The target was the ethyl tert-butyl ether degradation protein EthD from Nocardia.

Target sequence: MANSKMLVFSNAVAGQDDAFNEWYDTRHLADVTAVPGVRGGERYDLVPGPGDPPHRYLAVYELSGDPGKVLEAFRARAATGEIALSPALDMSTLAVSVWRARGSVD

Starting minibinder sequence: NSLMEEFLKIVKEFESNPSIAIFFALGGYPETKEEQEKALVDFARFFLKNKEFFKEKYPDVYELMIKILEDEELKELFKENGVN

Predicted complex (target, then binder):
């Protein structure tokens, strides 16, 4: 089975990072990883540096099987109320993408 | 039903941002009446679990869904599908 990743780039609503991170860390990460086909997830903070990247937070989820079926399962769990959102999430800048493994080195 | 048509405008708006659509249980624009009713039921369940989010971040959606959940024509649909 090909391994894929779902990358979720996000920002908190200005001034609400503590609430955003609490919701993400204590509820959202687990809710997403409970979706069939999601094997795990890790969160990352942007490391300060030169430039002005558009997102301060990244979640990387490991997907197994057909990514389309995993996204379908995600939508189904959202529809049953299994995935709750926080008002601290800035939906206007949210960026979600799915990536298939291309290659690696040993 | 004019409330269903208002809901469908929201569905079309969310299609323009697929990252948002994935969270709102929207799987594409519903074409048939059956698809439209399923989409509304699914979104109503999501809405009821996230009312505070919608009231704060999407107040126009919040107000519309309150009207929809109280609509006499749509009440039977929600009752049959276990939506409060």
């Amino acid at each position: 089975m090909a391994n894929s990743k779902m990358l979720v780039f996000s920002n908190a609503v200005a001034g609400q990072d503590d609430a955003f991170n609490e919701w993400y860390d204590t509820r959202h990460l687990a809710d997403v990883t409970a979706v069939p086909g999601v094997r795990g997830g890790e969160r990352y903070d942007l490391v300060p540096g030169p430039g002005d990247p558009p997102h301060r937070y990244l979640a990387v989820y490991e997907l197994s099987g057909d990514p389309g079926k995993v996204l379908e399962a995600f939508r189904a769990r959202a529809a049953t109320g299994e995935i709750a959102l926080s008002p601290a999430l800035d939906m206007s800048t949210l960026a979600v993408s799915v990536w298939r493994a291309r290659g690696s080195v040993d | 039903n004019s409330l269903m048509e208002e809901f469908l405008k929201i569905v079309k708006e969310f299609e323009s941002n697929p990252s948002i659509a994935i969270f709102f249980a929207l799987g594409g624009y519903p074409e048939t009446k059956e698809e439209q009713e399923k989409a509304l039921v699914d979104f109503a369940r999501f809405f009821l679990k996230n009312k505070e989010f919608f009231k704060e971040k999407y107040p126009d959606v919040y107000e519309l869904m309150i009207k929809i959940l109280e609509d006499e024509e749509l009440k039977e649909l929600f009752k049959e599908n276990g939506v409060n």

All structures and binding effects here were computed rather than measured, and may be mistaken.

The first design carried N50I, in the binder's third helix. The starting binder had no reliable placement on the target, so Asn50 had no assignable partners. Computed binding went down. The variant could not be placed either, leaving no contacts to explain the cost of trading an amide for a hydrocarbon side chain. The starting sequence remained the current lead.

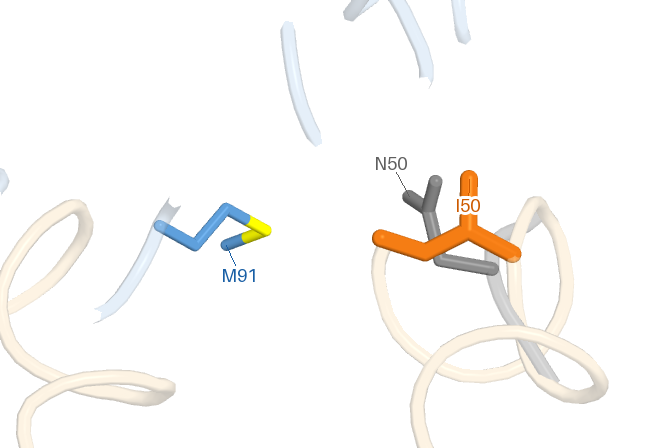
N50I near target Met91, with the old binder laid onto the new pose, the old side chain gray, the new one orange and the target blue. The close-ups each come from a single predicted structure, whose polar contacts are dashed; the text follows the consensus of the predictions, so the two can differ.

Next came K49V, at a neighboring lysine that likewise had no defined partners. Computed binding rose sharply, and this design became the current lead. The binder now took a definite position, with Val49 against target Gly81 and Ala84. These small loop residues offer no countercharge, so a compact nonpolar side chain probably suited them better than a long, charged one.

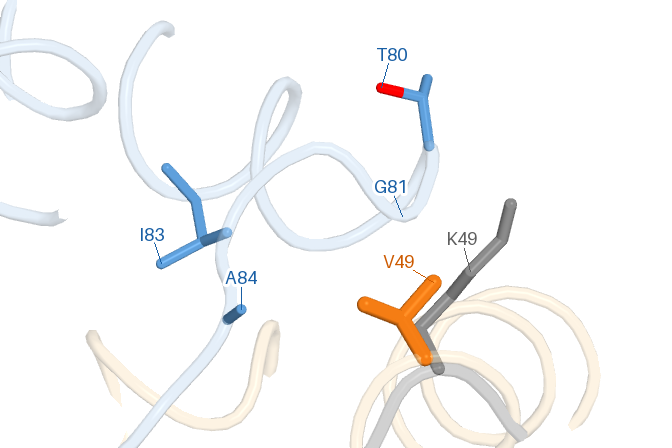
K49V beside target Thr80, Gly81, Ile83 and Ala84.

S19L/R45L/F53L altered two helices. In the second, Ser19 lay against target Leu94 and Val96 and hydrogen-bonded to the Val96 backbone. In the third, Arg45 touched target Ala79 and Thr80, while Phe53 covered Leu85, Ser86, Pro87 and Met91. Computed binding fell. The binder shifted: Leu19 met target Met91, Leu45 kept only Ala79, and Leu53 merely grazed Met91. Losing either the serine's hydrogen bond or the ring's broad coverage could have been responsible.

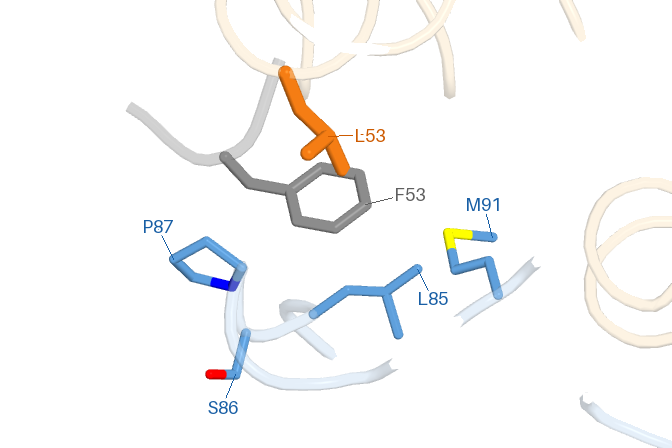
F53L with target Leu85, Ser86, Pro87 and Met91.

In A25L/R45Q/N50M, the loop residue Ala25 had rested on target Ala78 and Ala79, and Arg45 on Ala79 and Thr80. Binder Asn50 had touched target Ala84 and hydrogen-bonded to the backbone of Ile83 and Leu85. Computed binding dropped steeply, and no dependable complex emerged. Methionine cannot reproduce an amide's hydrogen bonds, a plausible cause, although the other substitutions may have contributed.

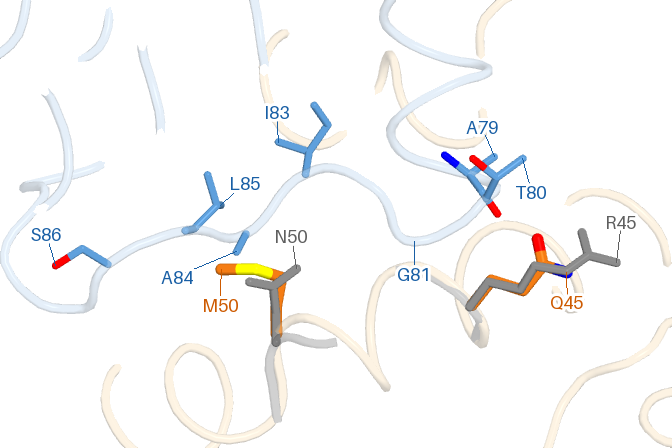
N50M and R45Q laid onto the earlier pose, near target Ala79, Thr80, Ile83, Ala84 and Leu85.

L26R/R45G replaced a loop leucine that only brushed target Arg75, along with the arginine lying on target Ala79 and Thr80. The result was a large fall in computed binding, with the binder's position now uncertain. Arg26 may have been repelled by the target arginine, while glycine removed side-chain packing and may have loosened the third helix.

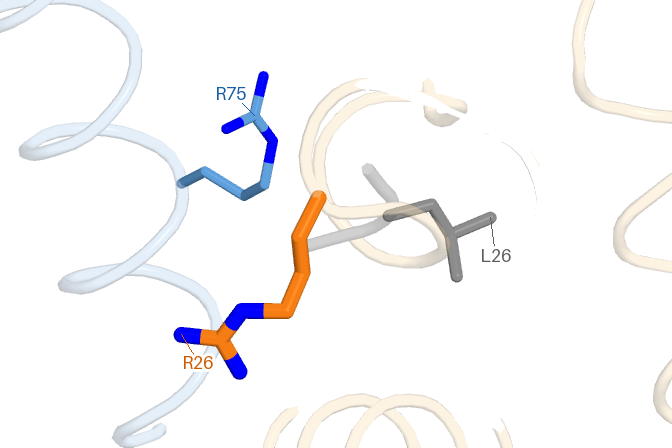
L26R laid onto the earlier pose, beside target Arg75.

S19Y/I20W/F46L changed the serine bonded to target Val96, the isoleucine on target Met91, and the phenylalanine against target Ala78, Ile83 and Leu85. Computed binding went far down, and the new contacts could not be trusted. Two adjacent large rings may have crowded the second helix's contact face, while leucine offered less surface than Phe46.

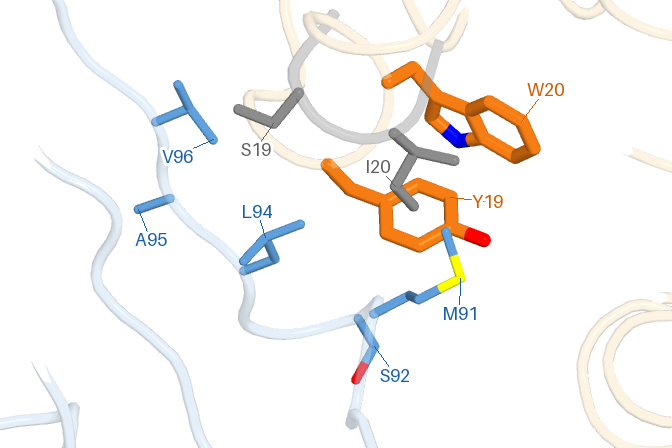
S19Y and I20W with target Met91, Leu94, Ala95 and Val96.

With V49S/E56G, the binder exchanged the valine on target Gly81 and Ala84 and the glutamate on target Pro87. Computed binding decreased greatly, and the defined binding arrangement disappeared. Serine is small but polar, so size alone may not satisfy position 49. Glycine, which tends to destabilize helices, was an equally reasonable suspect.

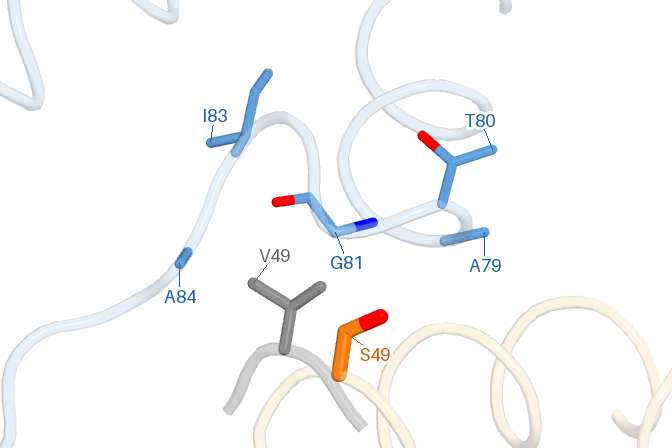
V49S near target Ala79, Thr80, Gly81, Ile83 and Ala84.

G27F/V49N replaced the same valine, together with a loop glycine at the fringe of target Arg75. A steep decline in computed binding followed, without a credible placement. This again fitted a preference for a nonpolar residue at 49, though putting a bulky ring into the loop could also have disturbed it.

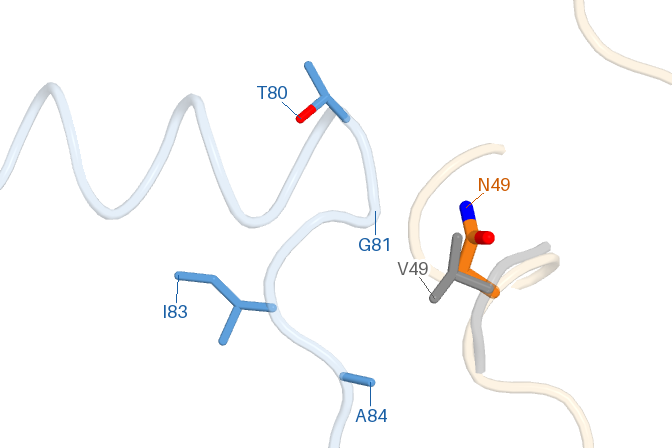
V49N beside target Thr80, Gly81, Ile83 and Ala84.

L8E/I20A/L26M involved a first-helix leucine with no consistent target contact, the isoleucine on target Met91, and the leucine skimming target Arg75. Computed binding fell heavily, and the binder had no settled position. Ala20 presumably offered Met91 less surface. Glu8 might also have unsettled the binder's own fold, since a residue need not touch the target to matter.

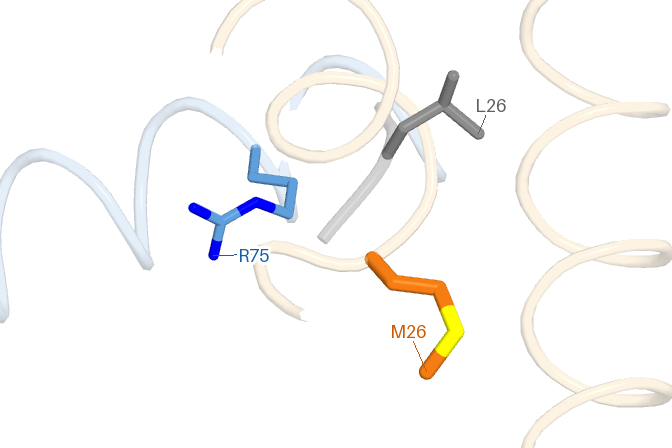
L26M laid onto the earlier pose, next to target Arg75.

S19G/A25L exchanged the serine at target Leu94 and Val96 and the alanine at target Ala78 and Ala79. Computed binding went down. In a shifted complex, Gly19 only skimmed the target strand, and Leu25 made a backbone hydrogen bond to target Arg75. Binder Ile22, Phe23 and Leu26 found new partners, but Phe24 left target Leu85 and Met91, and Asp42 left Ala79. The new contacts apparently did not repay those lost.

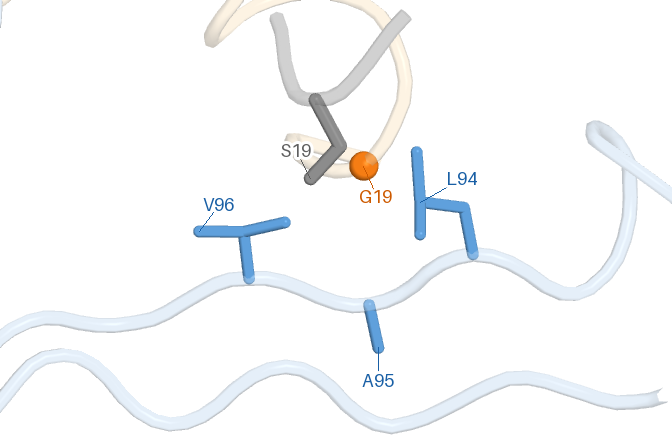
S19G with target Leu94, Ala95 and Val96.

S19P/I22W/F46I acted on the serine bonded to target Val96, the isoleucine on target Phe74, and the ring against target Ala78, Ile83 and Leu85. Computed binding plunged, leaving no reliable structure of the complex. Each substitution had a possible cost: proline lacks a hydroxyl, tryptophan needs much more room, and isoleucine cannot reach as far as phenylalanine.

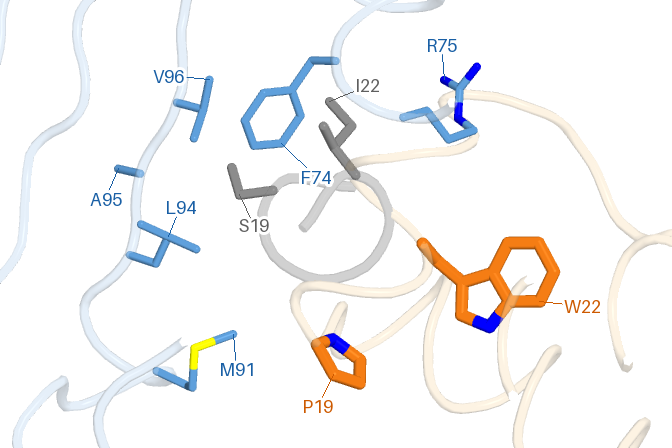
S19P and I22W laid onto the earlier pose, near target Phe74, Arg75, Leu94 and Val96.

F53M changed only the ring that lay across target Leu85, Ser86, Pro87 and Met91. Computed binding went down by a wide margin, and the binder could no longer be placed with confidence. Here the effect belonged to a single substitution. Methionine is also hydrophobic, so the flat, rigid shape of phenylalanine probably mattered against this loop.

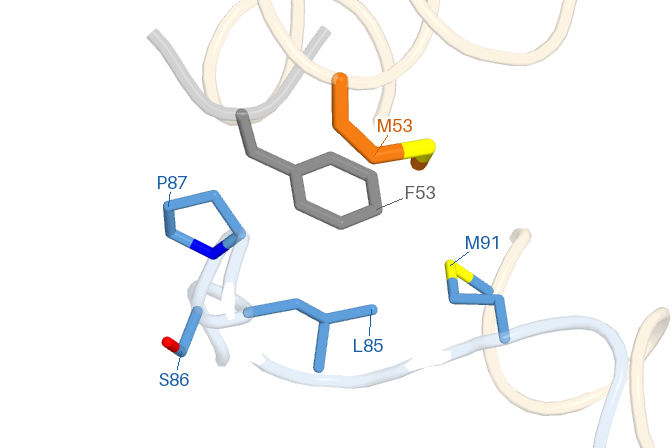
F53M with target Leu85, Ser86, Pro87 and Met91.

S19G/L26N/F46L revisited the serine at target Val96, the leucine near target Arg75, and the phenylalanine on target Ala78, Ile83 and Leu85. Computed binding dropped sharply, with no interpretable interface. Removing a hydrogen-bonding group while shrinking a hydrophobic side chain may have weakened the hold of both helices, but the individual costs could not be separated.

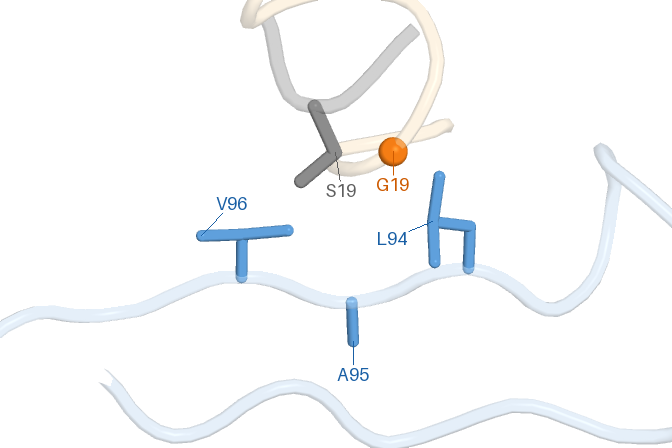
S19G beside target Leu94, Ala95 and Val96.

F46L/F53I/E56M ran along the third helix, whose original residues together touched target Ala78, Ile83, Leu85, Ser86, Pro87 and Met91. Computed binding declined. Ile53 kept target Leu85, Ser86 and Pro87 but not Met91, while Leu46 and Met56 made only glancing contact. The unchanged binder Asn50 also lost target Ala84 and its hydrogen bond to Ile83, suggesting that the surrounding side chains had helped position it.

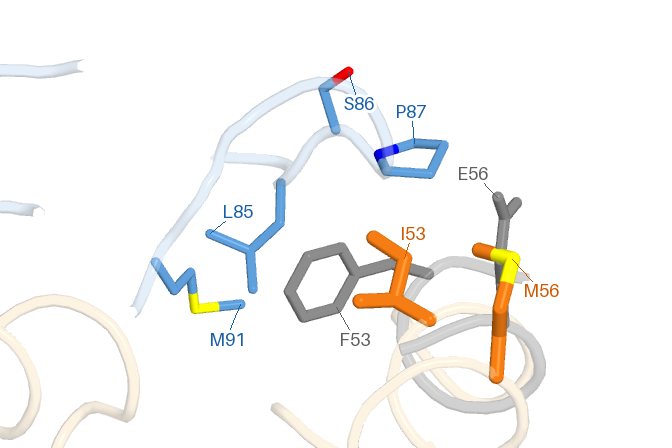
F53I and E56M near target Leu85, Ser86, Pro87 and Met91.

In F23I/E56K, the second-helix phenylalanine had sat among target His28, Phe74, Leu85, Leu94 and Val96, and the glutamate on Pro87. Computed binding went up, and both substitutions joined Val49 in the current lead. Ile23 retained target Phe74, Leu85 and Leu94, and Lys56 still lay on Pro87. These contacts did not explain the gain, and neither substitution could be credited alone.

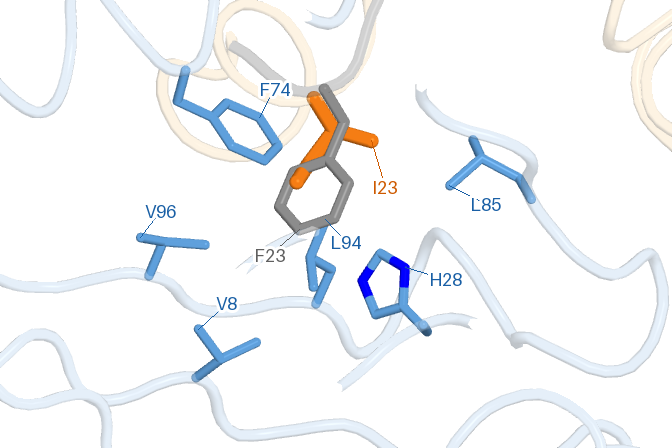
F23I among target Val8, His28, Phe74, Leu85, Leu94 and Val96.

I23F/A25G/K57Q restored the ring where isoleucine had touched target Phe74, Leu85 and Leu94. It also replaced the alanine on target Ala78 and Ala79 and a third-helix lysine on Pro87. Computed binding rose, making this the current lead. Phe23 additionally reached target Met91 and Val96, Gly25 formed a backbone hydrogen bond to target Arg75, and Gln57 hydrogen-bonded to the target backbone at Pro87, Leu89 and Met91. Binder Lys56 gained a hydrogen bond to target Gln16, though Arg45 lost target Ala79 and Phe53 lost Ser86. Glutamine can both donate and accept hydrogen bonds, which may have suited the exposed loop backbone, but its share was not isolated.

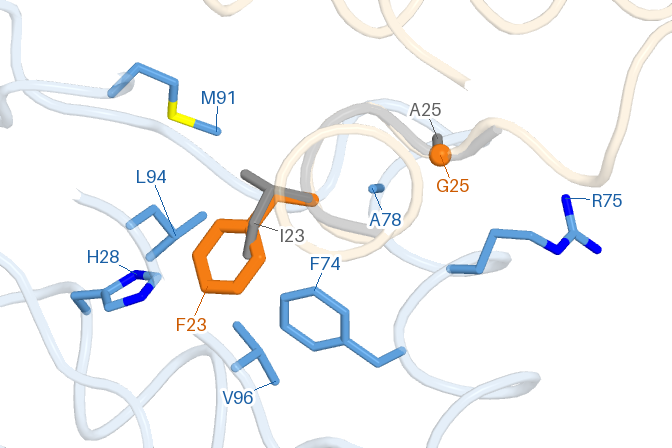
I23F and A25G near target Phe74, Arg75, Ala78, Met91, Leu94 and Val96.

I22V/F53M changed an isoleucine now resting on target Leu71, Phe74 and Arg75, and the phenylalanine on target Leu85 and Met91. Computed binding fell. Val22 no longer reached Leu71, and Met53 traded Leu85 for Pro87. Binder Ser19, Phe23 and Phe24 also lost packing, so the shorter side chain and the missing ring seemed to loosen the wider interface.

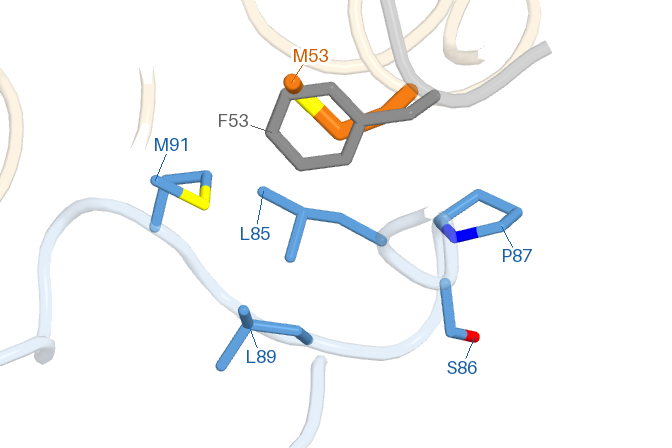
F53M with target Leu85, Ser86, Pro87, Leu89 and Met91.

S19Y/I22W replaced the serine that lay along target Leu94, Ala95 and Val96 and bonded to the Val96 backbone, plus the isoleucine on target Leu71, Phe74 and Arg75. Computed binding went down steeply. Both rings kept those neighbors, but the hydrogen bond vanished. Binder Val49 gained target Thr80, while Phe24, Asp42 and Arg45 lost target Leu85, Ala79 and Thr80, respectively. The added bulk probably prevented close seating elsewhere.

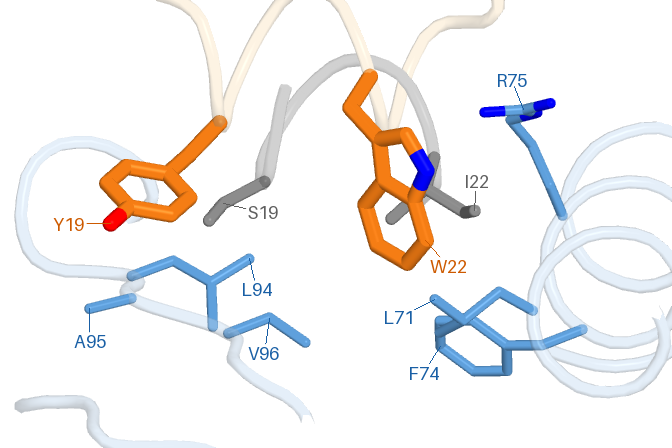
S19Y and I22W with target Leu71, Phe74, Arg75, Leu94, Ala95 and Val96.

The best design overall was the one produced by I23F/A25G/K57Q. It differed from the start by A25G/K49V/E56K/K57Q, with far higher computed binding and a confidently predicted interface.

Final sequence: NSLMEEFLKIVKEFESNPSIAIFFGLGGYPETKEEQEKALVDFARFFLVNKEFFKKQYPDVYELMIKILEDEELKELFKENGVN

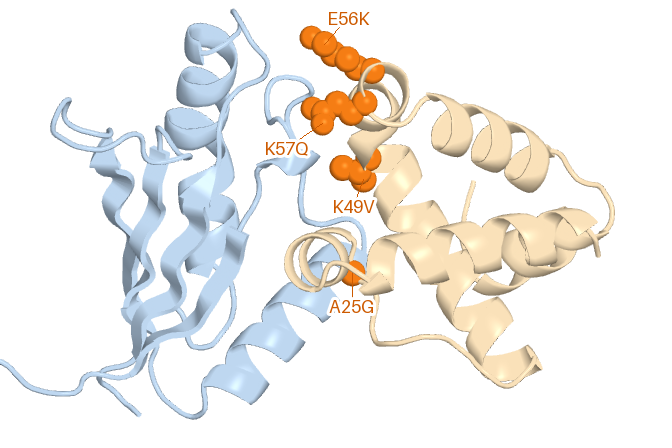
The whole final complex, with the target pale blue, the binder pale orange and the side chains that differ from the start as orange spheres.

The predictions favored a binder that laid two largely hydrophobic helical faces over target Phe74, Ala78, Leu85, Met91, Leu94 and Val96. The clearest evidence, from single substitutions, supported a compact nonpolar valine at binder position 49, against target Gly81 and Ala84, and an aromatic phenylalanine at 53, against Leu85 and Met91. Combined substitutions suggested keeping binder Ile20, Ile22 and Phe46, while position 23 accepted either isoleucine or phenylalanine.

Around that core, the favored design hydrogen-bonded to the target backbone through a small serine at 19 and amides at 50 and 57. It also carried Gly25 near target Arg75 and Lys56 near target Gln16, though their separate benefits remained uncertain. The predictions argued against lysine at 49 and methionine at 53. Less directly, they disfavored polar residues at 49, bulky rings at 19, 20 and 22, aliphatic replacements for Phe46, glycine within the third helix, and loss of the hydrogen-bonding groups at 19 and 50.